Substitutions in a minibinder against a bacterial DUF3768 domain-containing protein

The target is a bacterial DUF3768 domain-containing protein, with the sequence: MDAIMNDVKVQRIALLNDAFRKSGFGVVLTCGVQSVHDLQVLLKAVREFNSFDENNDPYGERDFGRINWFGDKVFWKIDYYNRSMDAWEDPLSPNCQRVLTVMLADEY

The starting minibinder has the sequence: QKVNLAEVAKEFIKRQEFKSEAEYKRYIKLLGFIRYNHPNILFPLDEAVEEIAKIAKLFNGEPLTDEQKEIIKEVYEELAQ

All structures and binding outcomes described here are computed predictions, and none is a laboratory measurement.

Round 1 applies K54Y to the starting design, and the variant underperforms it in silico by a wide margin. Lys54, on binder helix 3, lies against target Tyr59 and Phe64 and forms salt bridges with target Glu61 and Asp63. With tyrosine there, the binder cannot be placed reliably, probably because this acidic loop needs a positively charged partner.

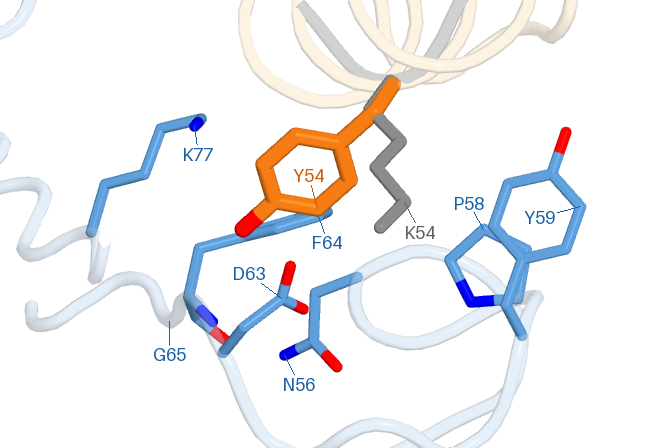
K54Y overlaid on the earlier pose near target Tyr59, Asp63 and Phe64, with the old side chain gray, the new one orange and target residues blue. In every panel, a dashed line is a polar contact in that particular model; the description keeps to bonds found in a majority of the models.

Round 2 tests K57A, which outperforms the starting design in silico. Lys57 on helix 3 only grazes target Asn55 and Arg66, whereas alanine rests on target Phe64 and makes a backbone hydrogen bond to Arg66. Binder Asn37 also gains a hydrogen bond to target Tyr108. Removing a long, positive side chain near an arginine may let the helix settle closer. This variant becomes the working design.

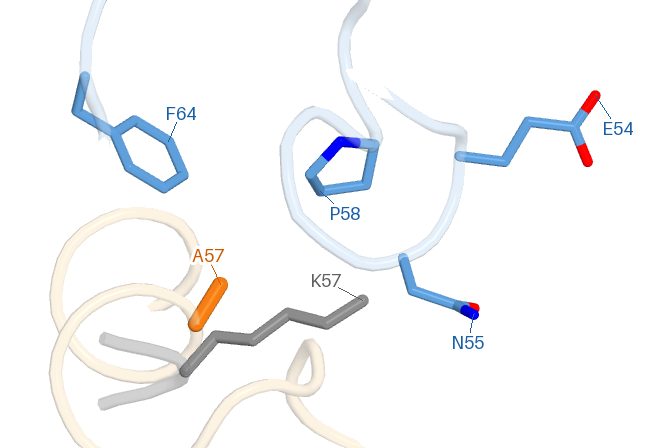
K57A with target Glu54, Asn55, Pro58 and Phe64.

In round 3, K29F and K69I together fall far below the working design. Lys29 on helix 2 forms a salt bridge with target Asp106, while Lys69 on helix 4 hardly reaches target Tyr59. The variant yields no dependable complex. Losing the salt bridge is a plausible cause, although the two substitutions are not separated.

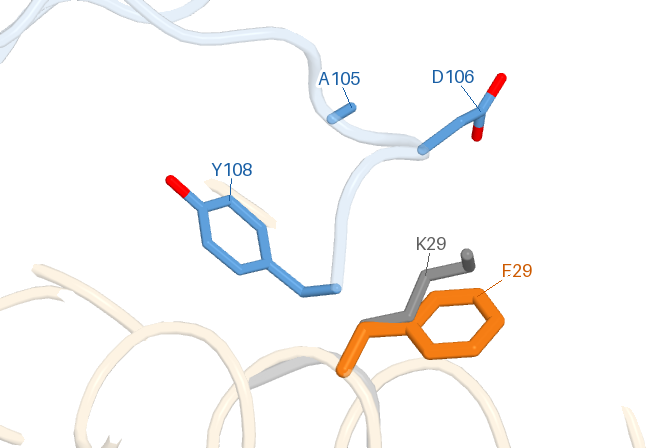
K29F superimposed on the earlier pose, beside target Ala105, Asp106 and Tyr108.

Round 4 introduces L58V, and the variant underperforms heavily in silico. Leu58 on helix 3 contacts target Phe64 and Phe75, with a backbone hydrogen bond to Arg66. Valine touches target Asn56 and Phe64 but gives up Phe75 and that bond. Binder Phe33 picks up target Phe64, yet both hydrogen bonds gained in round 2 disappear. A short, beta-branched side chain seems poorly shaped to span the two rings.

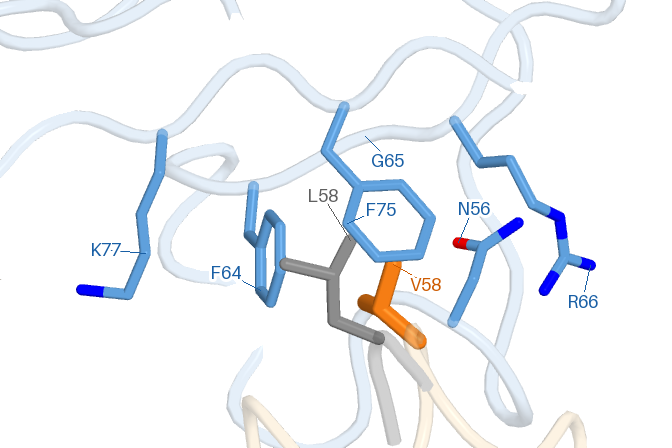
L58V among target Asn56, Phe64, Arg66 and Phe75.

Round 5 pairs G32Y with E51D and greatly underperforms the working design. Gly32 on helix 2 sits at the edge of target Tyr108, and Glu51 on helix 3 forms a salt bridge with target Lys77, close to the like-charged Asp79. No trustworthy binding mode emerges. Tyrosine may crowd the interface, the shorter aspartate may reach Lys77 poorly, or both.

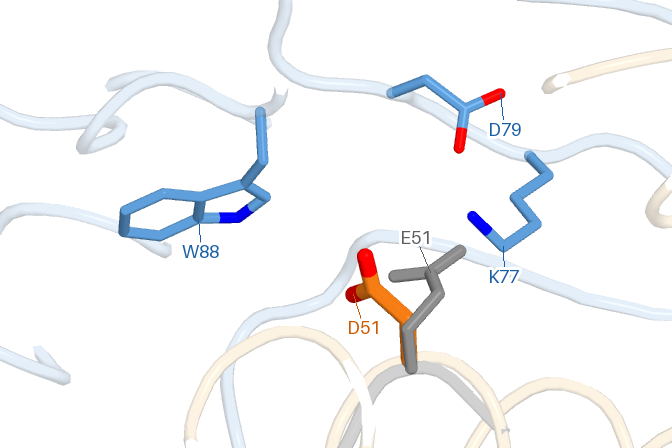
E51D placed on the earlier pose, with target Lys77, Asp79 and Trp88.

With I41A, round 6 underperforms sharply in silico. Ile41, in the binder loop between helices 2 and 3, nestles against target Tyr81, Asp86 and Ala87. Alanine leaves the binder's position uncertain, which suggests that the loop depends on a bulky nonpolar side chain to cover this patch.

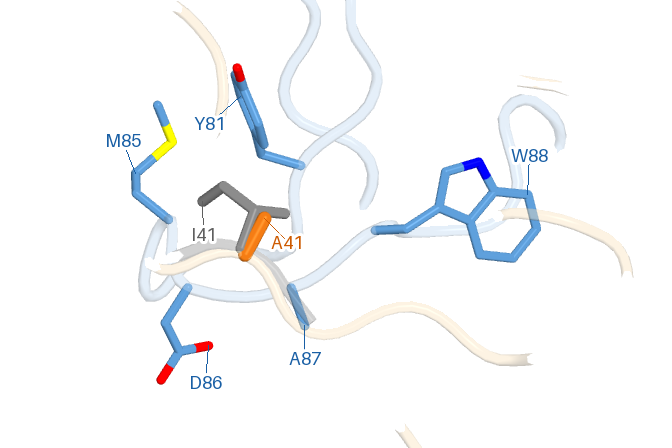
I41A overlaid on the earlier pose near target Tyr81, Asp86, Ala87 and Trp88.

Round 7 combines K29F and G61N, and the result is far poorer than the working design. Phenylalanine cannot replace the salt bridge from binder Lys29 to target Asp106, and Gly61, in a binder loop, only skims target Arg66. The variant has no reliable placement. Both K29F variants behave alike, which casts suspicion on that substitution, though each carries a second change.

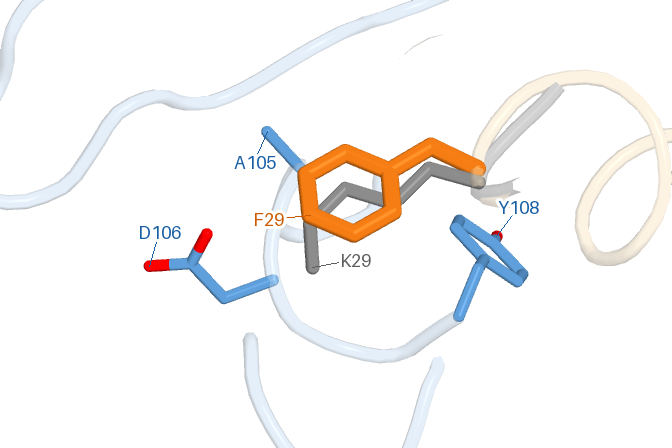
K29F set on the earlier pose, with target Ala105, Asp106 and Tyr108.

Round 8 makes K54I and L58W, a pair that underperforms severely in silico. Isoleucine removes the charge that binder Lys54 offers target Glu61 and Asp63, and tryptophan puts a large ring system where Leu58 meets target Phe64 and Phe75. The predicted complex is too uncertain to show new contacts, and either change could be responsible.

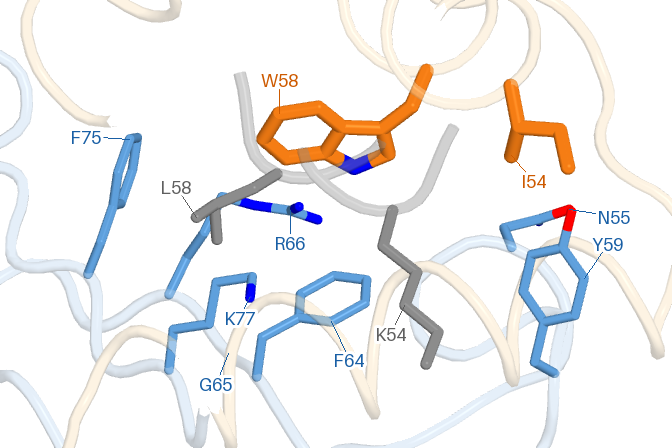
K54I and L58W superimposed on the earlier pose, near target Tyr59, Phe64, Arg66 and Phe75.

In round 9, L58F alone trails the working design by a wide margin. Leucine's fit against target Phe64 and Phe75 gives way to a complex with no well-defined arrangement. Aromatic neighbors do not guarantee room for another ring, and phenylalanine may be too broad and rigid for this site.

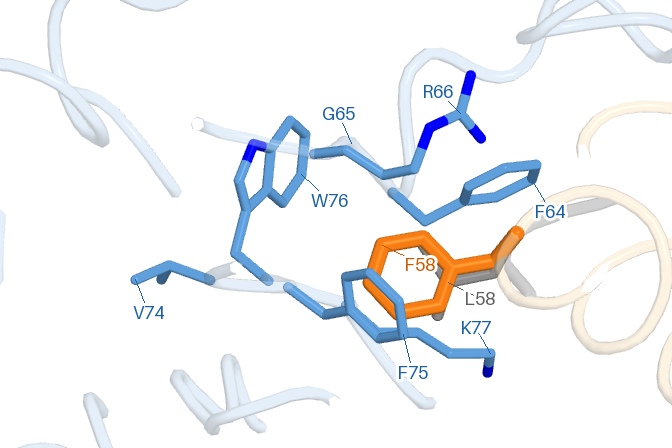
L58F laid over the earlier pose, among target Phe64, Arg66, Phe75 and Lys77.

Round 10 introduces N37T, and the variant outperforms the working design in silico. At the end of helix 2, threonine keeps the backbone hydrogen bond to target Tyr81 and trades asparagine's bond to target Tyr108 for contact with Thr101. Its methyl group may suit that strand surface. The gain comes even though binder Phe33 loses target Tyr108 and binder His38 loses target Tyr81. N37T is carried forward with K57A.

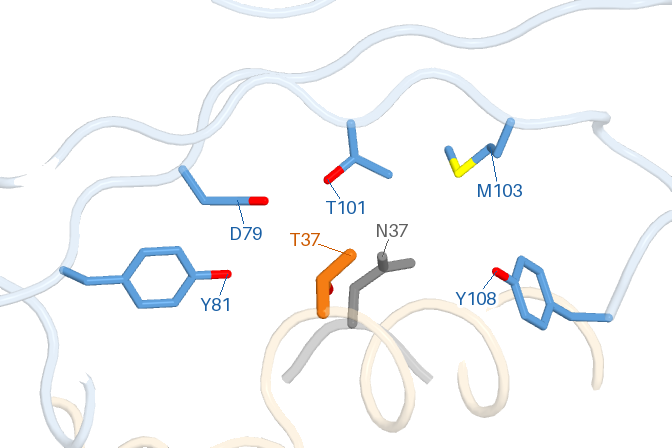
N37T with target Tyr81, Thr101, Met103 and Tyr108.

Round 11 joins H38Q to the reversal A57K and underperforms the new working design. His38, in the binder loop, hydrogen-bonds to target Asp79, which glutamine only brushes. Restoring binder Lys57 removes the backbone bond to target Arg66. Binder Thr37 and Glu50 also lose target Thr101 and Tyr59, respectively. The decline agrees with round 2, but the share due to glutamine is unknown.

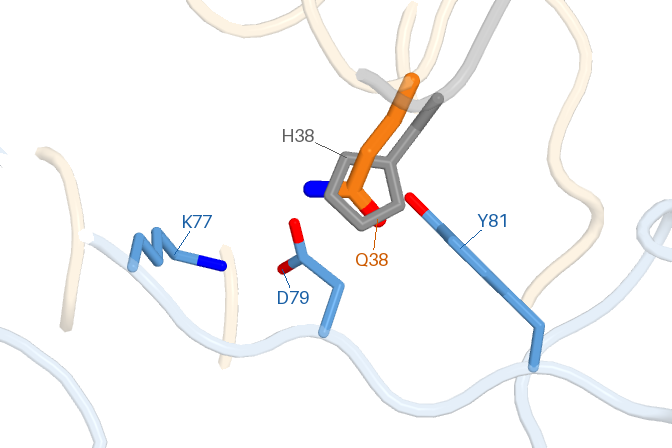
H38Q beside target Lys77, Asp79 and Tyr81.

F33D and L58W, tested together in round 12, underperform greatly in silico. Phe33 on helix 2 lies on target Lys77 and Met103, whereas aspartate makes only faint contact with Met103 and Tyr108. Tryptophan retains leucine's neighbors, target Phe64, Arg66 and Phe75, but not its backbone bond to Arg66. The salt bridge from binder Lys29 to target Asp106 also breaks. Lost nonpolar contact at 33 and added bulk at 58 may both contribute.

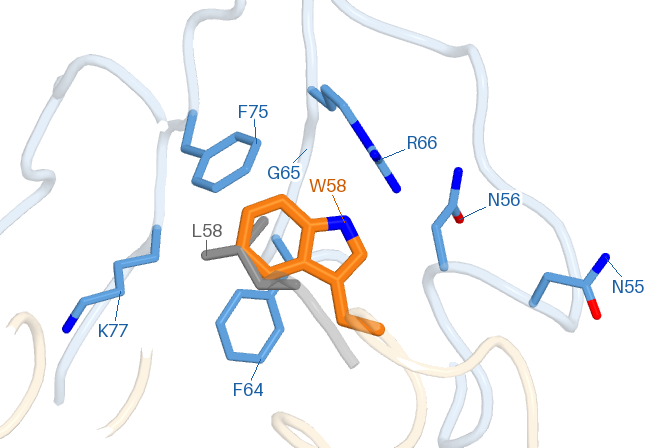
L58W among target Phe64, Arg66, Phe75 and Lys77.

Round 13 tests G32I, which falls far short of the working design. Isoleucine presses on target Tyr108, which glycine scarcely meets, while binder Lys29 loses its own contact with that ring. This exchange does not readily explain so large a drop, although a bulky side chain here may hinder the close approach of helix 2.

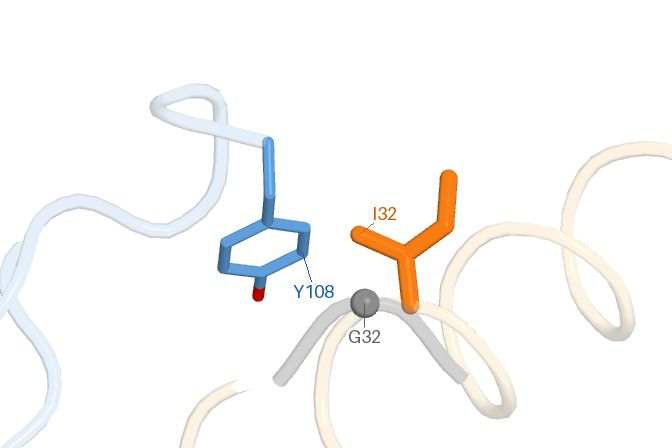
G32I next to target Tyr108.

In round 14, the combination of F33Q and A53V underperforms in silico. Glutamine touches target Tyr108 instead of Lys77 and Met103, and valine on helix 3 firms up a marginal contact with target Tyr59. Target Lys77 gains binder Leu58 but loses Ile55, and binder Thr37 leaves target Thr101. As in round 12, removing the Phe33 ring is a possible cause that is not isolated.

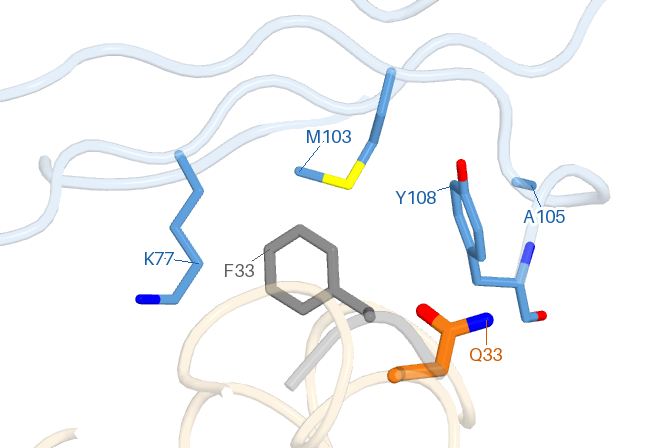
F33Q with target Lys77, Met103, Ala105 and Tyr108.

Round 15 makes H38K and performs about level with the working design. Lysine replaces histidine's hydrogen bond to target Asp79 with a salt bridge, but brings its charge near target Lys77. Binder Phe33 regains target Tyr108, while binder Lys29, Tyr36 and Thr37 lose contacts with target Tyr108, Thr30 and Tyr81, respectively. Gains and losses appear to cancel, and His38 stays.

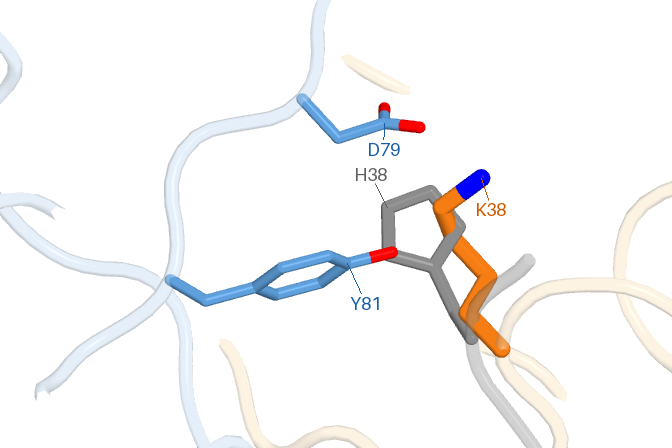
H38K beside target Asp79 and Tyr81.

Round 16 pairs E50K with L58M and outperforms the working design in silico. Glu50 on helix 3 sits near the like-charged target Glu61; lysine forms a salt bridge there and still leans on target Tyr59. Methionine keeps target Phe64 and Phe75 and reaches Lys77, giving up Arg66. Binder Lys29 and Lys54 also gain packing against target Asp106 and Asp63, respectively. Better charge matching and a flexible nonpolar chain could each help, and both substitutions are carried forward.

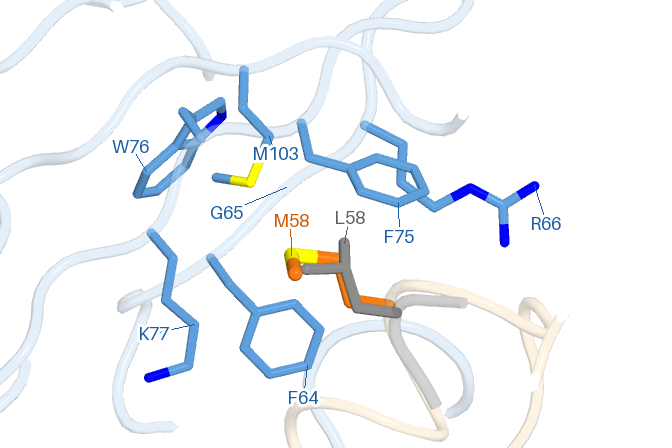
L58M among target Phe64, Arg66, Phe75 and Lys77.

With F43D and E62D, round 17 underperforms by a large margin in silico. Phe43 in the binder loop rests on target Trp88, which aspartate hardly contacts. Binder loop position 62 has no stable target partner with either residue. New hydrogen bonds from binder Glu47 to target Trp88 and from binder Ala57 to target Arg66 do not make up the difference. Lost aromatic packing is the likelier cause, though it is not tested alone.

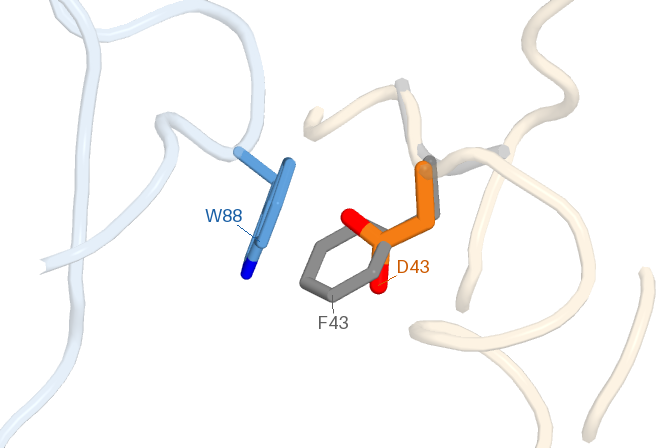
F43D next to target Trp88.

Round 18 introduces M58D, which underperforms the working design. Aspartate keeps target Phe64 and adds a salt bridge to Arg66 and a backbone hydrogen bond with Asn55, but abandons Phe75 and Lys77. Binder Phe33 now meets both target phenylalanines, while binder Lys54 loses its bridge to target Glu61. The new contacts seem to compensate only partly for methionine's packing.

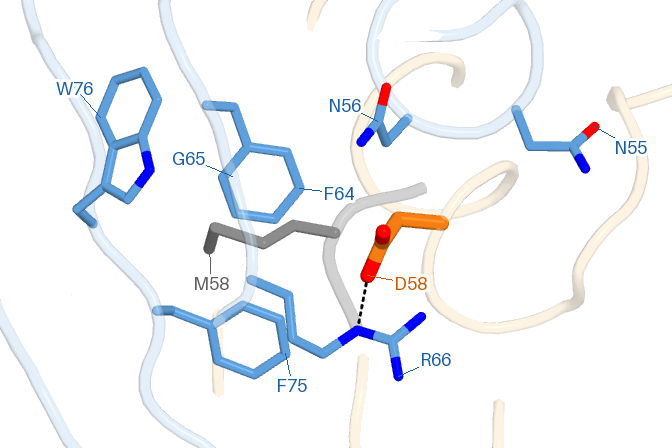
M58D with target Asn55, Phe64, Arg66 and Phe75.

In round 19, I55V roughly matches the working design in silico. Ile55 on helix 3 lies against target Lys77, and the shorter valine only just reaches it. Binder Lys29 also loses its packing on target Asp106. These contacts appear to matter little, and Ile55 is retained.

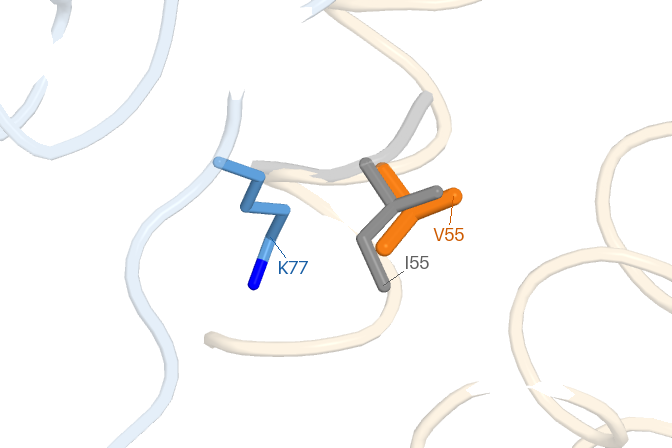
I55V beside target Lys77.

The best design overall comes from round 16, carries N37T, E50K, K57A and L58M, and far outperforms the starting design in silico. Its predicted interface is confident, and its sequence is: QKVNLAEVAKEFIKRQEFKSEAEYKRYIKLLGFIRYTHPNILFPLDEAVKEIAKIAAMFNGEPLTDEQKEIIKEVYEELAQ

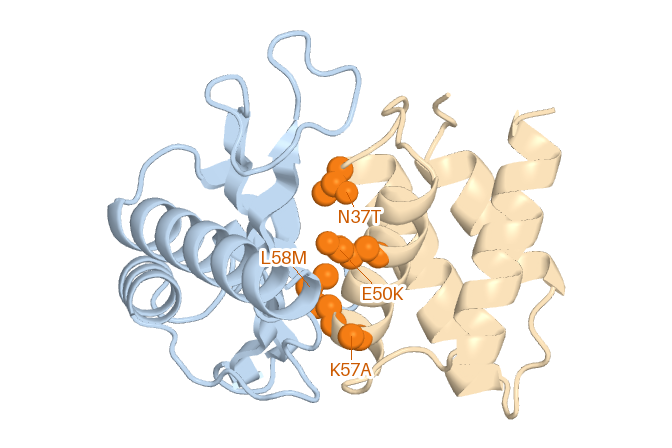
The whole final complex, with the target pale blue, the binder pale orange and side chains that differ from the start shown as orange spheres.

The predictions favor a binder whose helix 3 complements the target's charges: Lys50 and Lys54 face the acidic loop holding target Glu61 and Asp63, and Glu51 faces target Lys77. Beside target Phe64 and Phe75, they favor a small residue at binder position 57 and methionine or leucine at 58. Shape seems to matter there as well as hydrophobicity, since valine and phenylalanine fare very poorly, as do both variants containing tryptophan. Aspartate is also a step down.

On helix 2, the favored arrangement has Lys29 at target Asp106, glycine at 32, Phe33 over target Lys77 and Met103, and threonine at 37. In the following loop, Ile41 covers target Tyr81 and Ala87, the Leu42 backbone pairs with target Asp86 and Trp88, and Phe43 rests on that tryptophan. Support for binder positions 29, 33, 43, 50 and 51 comes only from paired substitutions and is less certain. Lysine at 38 and valine at 55 are tolerated. For predicted binding, the changes to avoid are removing the charge at 54, adding bulk at 32, trimming the nonpolar side chain at 41, placing a ring or a beta branch at 58 and, probably, replacing the aromatic residues at 33 and 43 with polar ones.